# Design review: a nanobody against a Mollicutes Hpt domain

The target is an Hpt domain-containing protein from a Mollicutes bacterium, and the sequence used here may be just one domain of it. The site is largely helical and mixes acidic side chains with exposed hydrophobic ones.

Target sequence: MRNVNFLSSKGIDVEKGLELLGDMEMYEEILSDFLDQSSERLDNLSKFKETNDLANYSILVHAIKGDSKYLGFDKLAELAFQHEIESKNNNLEFINDNYNELLKEFKRIIGVIQLYLDQ

Starting nanobody (VHH): EVQLVESGGGVVQPGGSLRLSCVASRIDLSDKIIAWYRQTPGNQRDWLATILGRGRTVYADSVKGRFTVSRDNAKNTVYLQMNSLRPEDTALYYCRDNETGYWGQGTLVTVSS

All structures and outcomes here are computed predictions, and none has been measured. Residues are numbered sequentially along each chain, not by an antibody scheme.

In the starting model, the binder's framework and CDR2 supply most of the interface. Its Trp47, Thr50, Leu52 and Val58 cover the surface around target Met26, Glu29 and Ile30, while its Arg54, Arg56 and Lys64 form salt bridges with acidic target residues. Each step edits the best design so far and is judged against it.

## CDR3 and the surface around target Leu20 and Leu21

Step 1, Glu99Leu in CDR3, gives a far poorer predicted binder and is dropped. The glutamate only grazes target Leu20, yet with leucine the nanobody cannot be placed reliably. So faint a contact does not explain the loss.

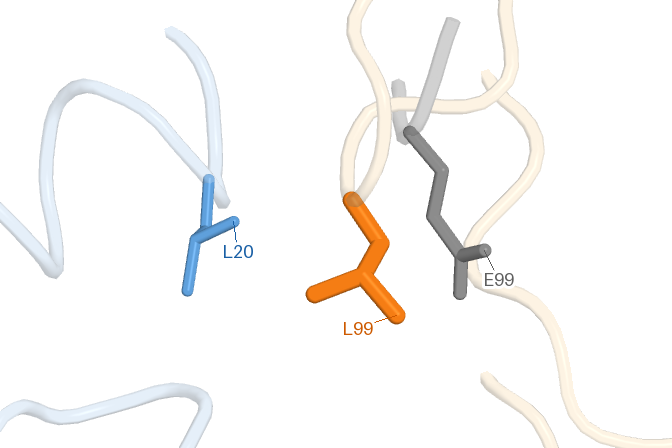
Glu99Leu beside target Leu20, with the old side chain in gray, the new one in orange and the target in blue. Here and below, any dashes link polar atoms that lie close in one sampled model; the description keeps to bonds found in a majority of the models.

Step 2 combines Arg54Asp/Asn98Gln, in CDR2 and CDR3, and the result is a much poorer predicted binder with no dependable pose. Before the edits, Arg54 rests on target Ala63 and pairs with target Asp67, while Asn98 hydrogen-bonds to the backbone of target Leu21. An aspartate facing Asp67 would plausibly be repelled, but the two edits are not tested separately. Neither is kept.

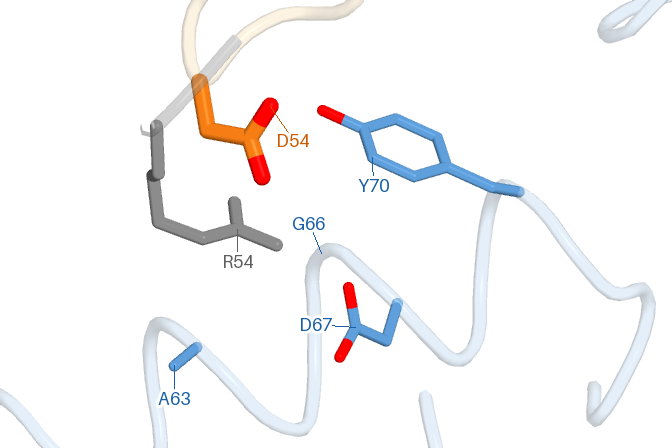
Arg54Asp with target Ala63, Gly66, Asp67 and Tyr70.

In step 3, Asn98Leu makes a better predicted binder and is carried forward. This CDR3 position trades its hydrogen bond to the backbone of target Leu21 for packing against target Leu21 and Met26. Binder Arg56 also gains packing against target Asp33. Covering a nonpolar patch is probably worth more here than a hydrogen bond that water can replace.

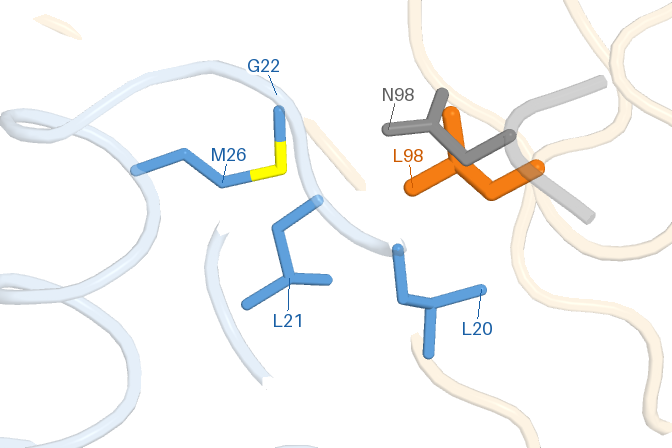
Asn98Leu with target Leu20, Leu21, Gly22 and Met26.

With Gly101Lys in CDR3, step 4 yields a far poorer predicted binder, which is set aside. The glycine has no persistent target contact, and the lysine variant has no reliable pose. A side chain might restrict the shapes open to the loop, though the contacts offer no explanation.

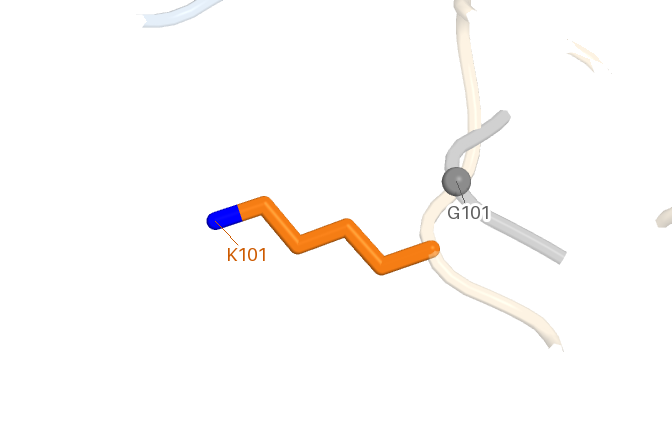
Gly101Lys, with the variant laid onto the earlier design's pose and no target residue near enough to draw.

Step 5, Tyr59Gly/Gly101Lys, produces a better predicted binder, and both edits stay. Lys101 now hydrogen-bonds to the backbone of target Glu19 and Leu20, near a helix end where free carbonyls could suit a positive charge. Position 59 in CDR2 only brushes target Glu29 as either residue, and binder Trp47 loses its packing against target Asp23. Since Tyr59Gly is the only difference from step 4, it matters greatly when the lysine is present. Its contacts do not reveal why, and it is never tried alone.

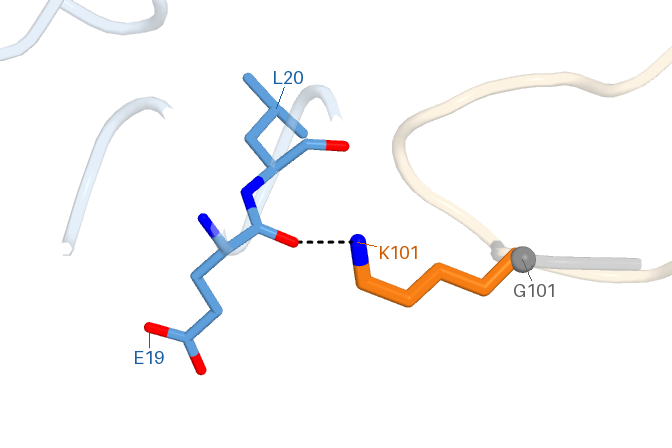
Gly101Lys with target Glu19 and Leu20.

## CDR1 and CDR2 facing target Asp33, Asp67 and Tyr70

Step 6 introduces Ile33Met/Arg56Tyr and is a far poorer predicted binder, so neither edit is retained. In CDR1, methionine lies against target Tyr70 as isoleucine does. In CDR2, tyrosine keeps the arginine's contact with target Gln37 but gives up its salt bridges to target Asp33 and Asp67. Binder Val58 and Leu98 also lose their packing against target Ile30 and Leu21, respectively, although some contacts form elsewhere. The missing charge pairing is a likely cause, but the methionine may contribute.

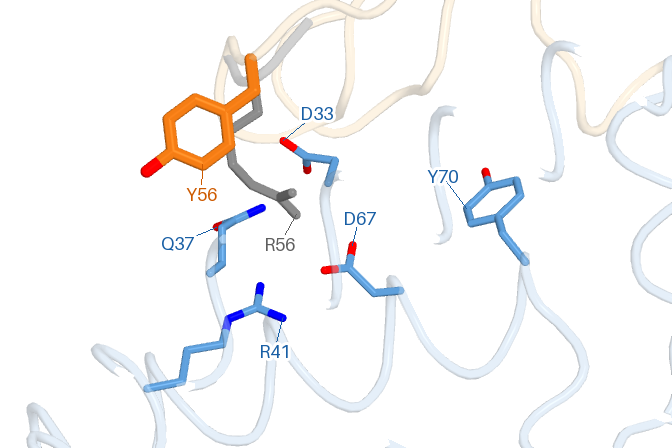
Arg56Tyr with target Asp33, Gln37, Arg41, Asp67 and Tyr70.

Ile33Leu, in step 7, gives a better predicted binder and joins the best design so far. Both isomers pack against target Tyr70, so the contacts do not account for the gain. Leucine branches farther from the backbone and may fit the ring more comfortably.

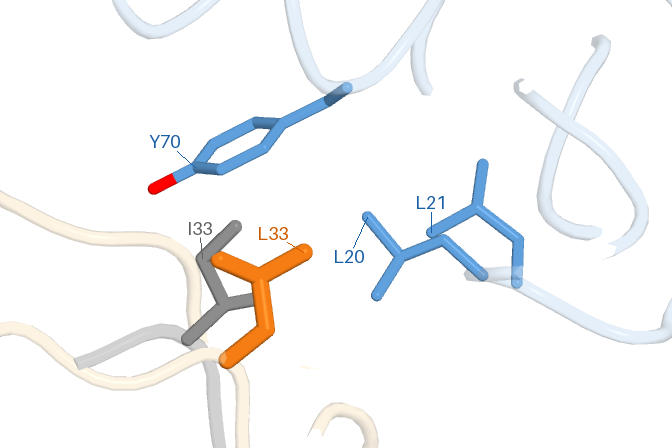
Ile33Leu with target Leu20, Leu21 and Tyr70.

Step 8 changes CDR2 by Arg54Tyr/Arg56Pro, giving a much poorer predicted binder that is discarded. By now Arg54 only skims target Ile59 and Ala63, whereas tyrosine packs against target His62 and Ala63 and hydrogen-bonds to the histidine. Pro56, however, hardly reaches target Asp33 and Gln37, losing the arginine's packing and its salt bridge to Asp33. That loss, perhaps with backbone strain from proline, seems to outweigh the added contacts.

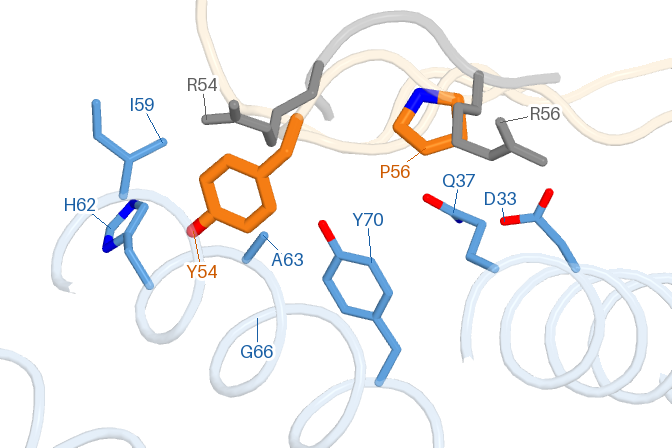
Arg54Tyr/Arg56Pro with target residues including Asp33, Gln37, Ile59, His62 and Ala63.

In step 9, Arg56Trp/Leu98Asn is a far poorer predicted binder and is not adopted. Tryptophan lies against target Ile30, Asp33 and Asp67, but offers Asp33 a hydrogen bond in place of a salt bridge. Binder Arg54 pairs with target Asp67 again while coming close to the like-charged target Arg41. Asn98 returns to its hydrogen bond with the Leu21 backbone of the target, undoing the packing gained in step 3. Either edit could be costly.

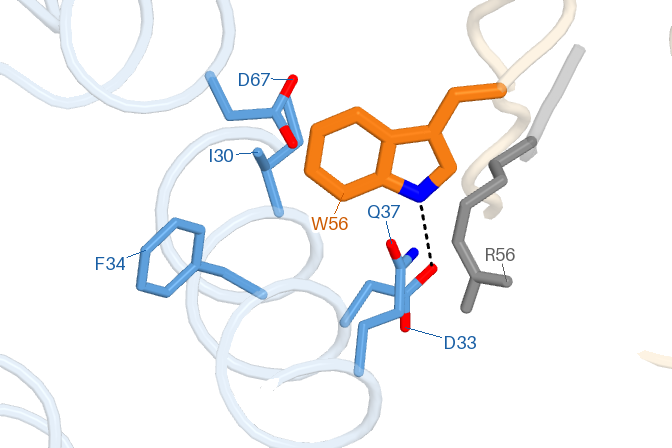
Arg56Trp with target Ile30, Asp33, Phe34, Gln37 and Asp67.

Step 10, Leu33Gly/Gly59Asn, makes a much poorer predicted binder, and both edits are left behind. Gly33 replaces side-chain packing against target Tyr70 with a backbone hydrogen bond, and Asn59 loses even the glycine's faint touch on target Glu29. The pose shifts: binder Asp31 reaches target His62, but binder Val58 leaves target Ile30 and binder Lys101 loses its bond to target Glu19. A side chain at binder position 33 may help seat the nanobody, though Asn59 could also be responsible.

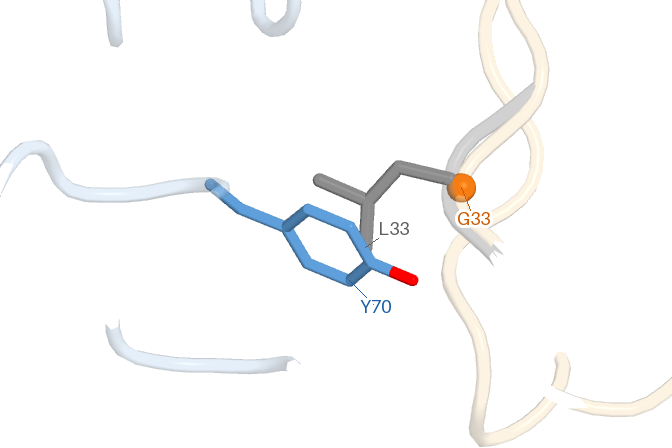
Leu33Gly beside target Tyr70, with the old binder laid onto the new pose.

## The CDR3 edge near target Glu19

Step 11, Lys101Arg, is about as good a predicted binder as the best design so far, which keeps its lysine. Arginine loses the hydrogen bonds to the backbone of target Glu19 and Leu20 and only just meets Glu19. This suggests that those particular bonds are dispensable, at least while the positive charge remains.

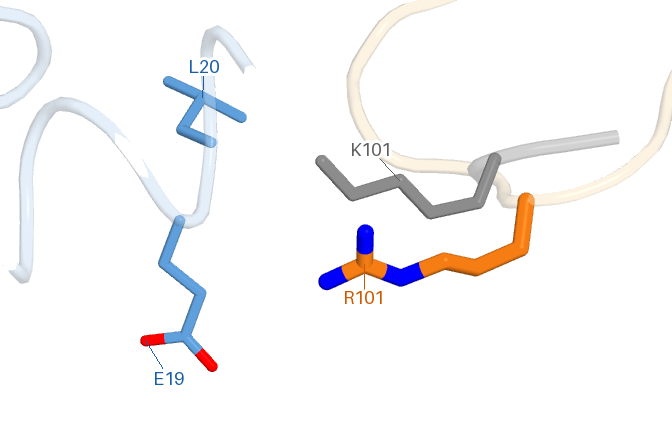
Lys101Arg with target Glu19 and Leu20.

Thr100Lys in step 12 leaves predicted binding essentially unchanged, and threonine stays. Neither residue makes lasting contact with the target, which fits a CDR3 position lying outside the interface.

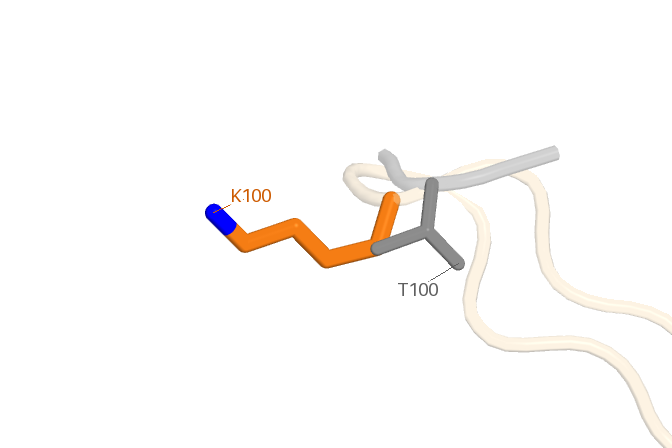
Thr100Lys, with no target residue close enough to be shown.

## The surface around target Met26 and Ile30

Step 13, Thr50Tyr in CDR2, results in a far poorer predicted binder and is rejected. Threonine sits against target Met26, and with tyrosine no trustworthy pose emerges. There is probably too little room for an aromatic ring here.

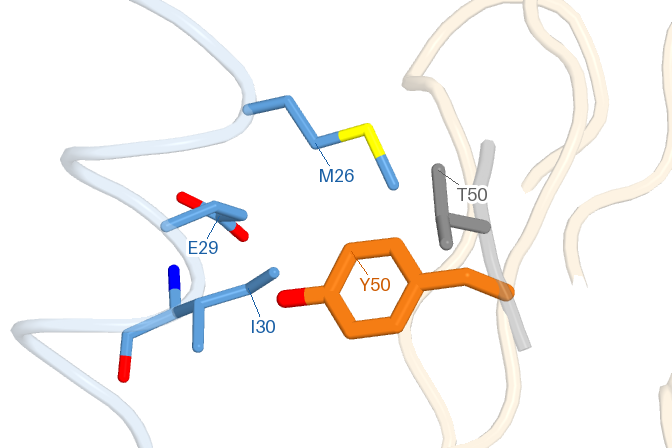
Thr50Tyr with target Met26, Glu29 and Ile30.

In step 14, Leu52Thr in CDR2 is a much poorer predicted binder, so leucine remains. It packs against target Ile30, whereas the threonine variant cannot be placed with confidence. A shorter, more polar side chain presumably fails to cover this hydrophobic spot.

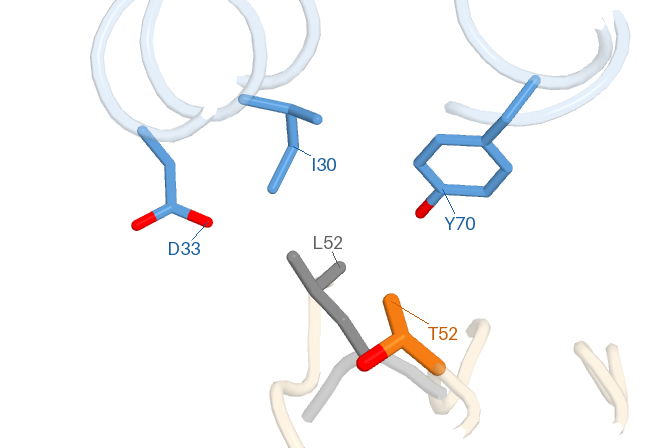
Leu52Thr with target Ile30, Asp33 and Tyr70.

Step 15 pairs Leu52Ile/Leu98Phe and gives a poorer predicted binder, which is not kept. Ile52 preserves the contact with target Ile30, and Phe98 adds target Leu20 to the Leu21 and Met26 that leucine covers. Binder Lys101 loses its bond to the backbone of target Glu19, although step 11 suggests that this costs little. A less suitable shape at either edited position is a plausible cause.

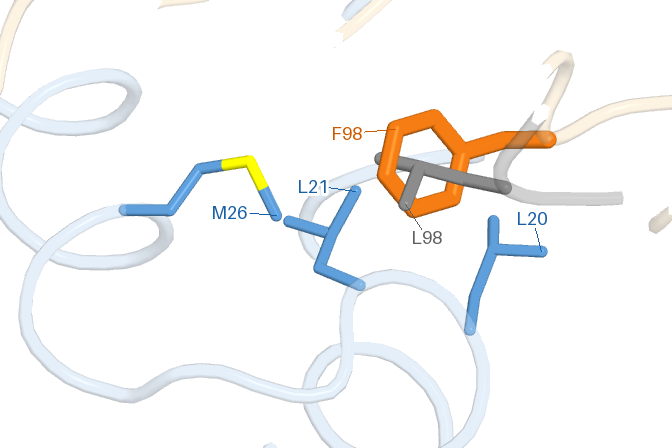
Leu98Phe with target Leu20, Leu21 and Met26.

Leu52Gln/Leu98Tyr, step 16, is a far poorer predicted binder and is dropped. The leucines cover target Ile30 and the target's Leu21 and Met26, respectively, and the variant has no reliable pose. Polar groups may suit these surfaces less well than the hydrophobic replacements of step 15, but each edit's share is unknown.

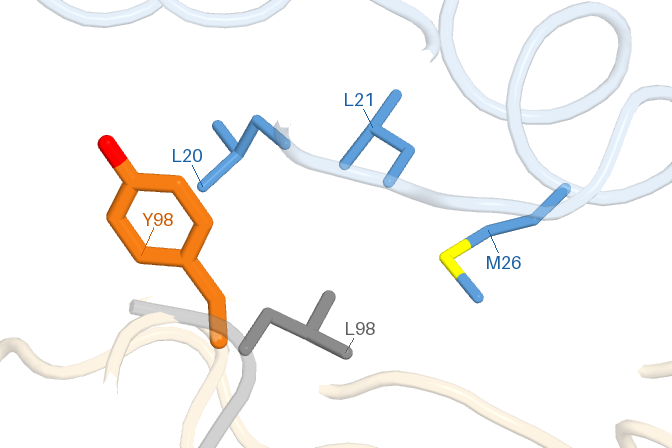
Leu98Tyr with target Leu20, Leu21 and Met26, the variant laid onto the earlier design's pose.

Step 17, Leu33Phe/Arg96Leu, yields a better predicted binder, and both edits are kept. Phe33 retains the leucine's contact with target Tyr70 and extends to target Ile30 and Asp67. Elsewhere, binder Asp31 hydrogen-bonds to target His62, and binder Leu52 and Lys101 gain packing against target Asp33 and Leu20, respectively. The larger ring plausibly fills the space beside Tyr70 more fully. Position 96 in CDR3 has no stable target contact as either residue, but an indirect contribution cannot be excluded.

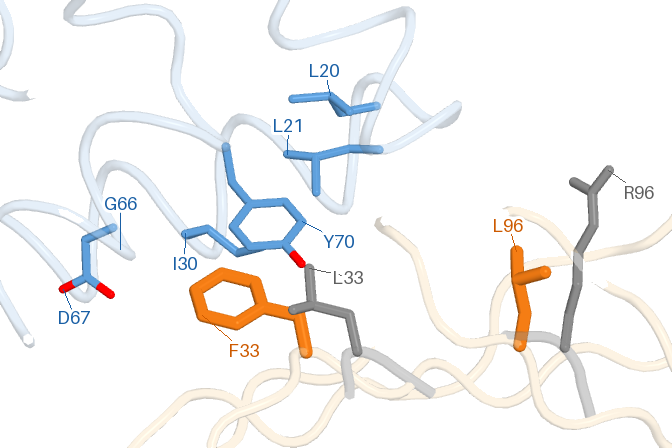
Leu33Phe/Arg96Leu with target Leu20, Leu21, Ile30, Gly66, Asp67 and Tyr70.

## The whole interface

The best design overall comes from step 17 and carries Ile33Phe/Tyr59Gly/Arg96Leu/Asn98Leu/Gly101Lys. It is a far better predicted binder than the start, and its interface is modelled with confidence.

Final sequence: EVQLVESGGGVVQPGGSLRLSCVASRIDLSDKFIAWYRQTPGNQRDWLATILGRGRTVGADSVKGRFTVSRDNAKNTVYLQMNSLRPEDTALYYCLDLETKYWGQGTLVTVSS

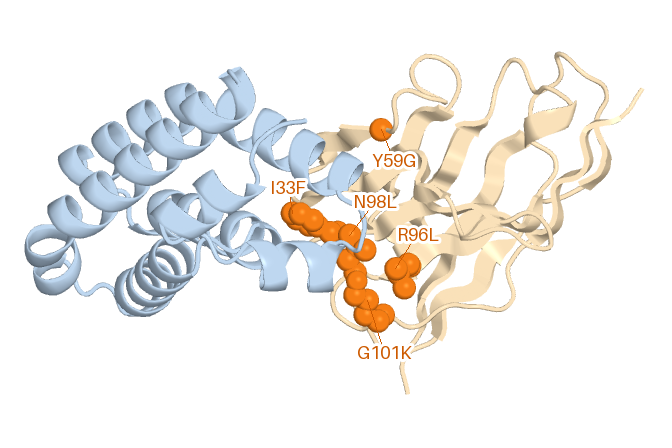
The final complex, with the target in pale blue, the binder in pale orange and side chains that differ from the start as orange spheres.

The predictions favor well-fitted hydrophobic cover over target Leu21, Met26, Ile30 and Tyr70. On the binder, that means leucine at 98 and 52, a compact residue such as threonine at 50, and leucine or phenylalanine at 33, the latter tested only alongside Arg96Leu. Binder Trp47 and Val58 extend this surface and are never varied.

Around it, the favored designs meet the target's acidic residues with positive charge. Binder Arg56 pairs with target Asp33 and Asp67 despite nearby target Arg41, and binder Lys64 pairs with target Glu29. Every replacement of Arg56 fares much worse, although each comes with a second edit. Lysine and arginine serve about equally at binder position 101 when Gly59 is present. Binder Asp61 remains near the like-charged target Glu25 and Glu29, with untested consequences.

The predictions argue against a bulky ring at binder position 50, a polar residue at 52, leucine in place of Glu99, and Lys101 with Tyr59. Less certainly, they disfavor glycine at 33, aspartate at 54 and loss of the charge at 56. Added contacts alone do not ensure a better predicted binder: the favored designs gain hydrophobic packing while keeping Arg56 paired with target Asp33.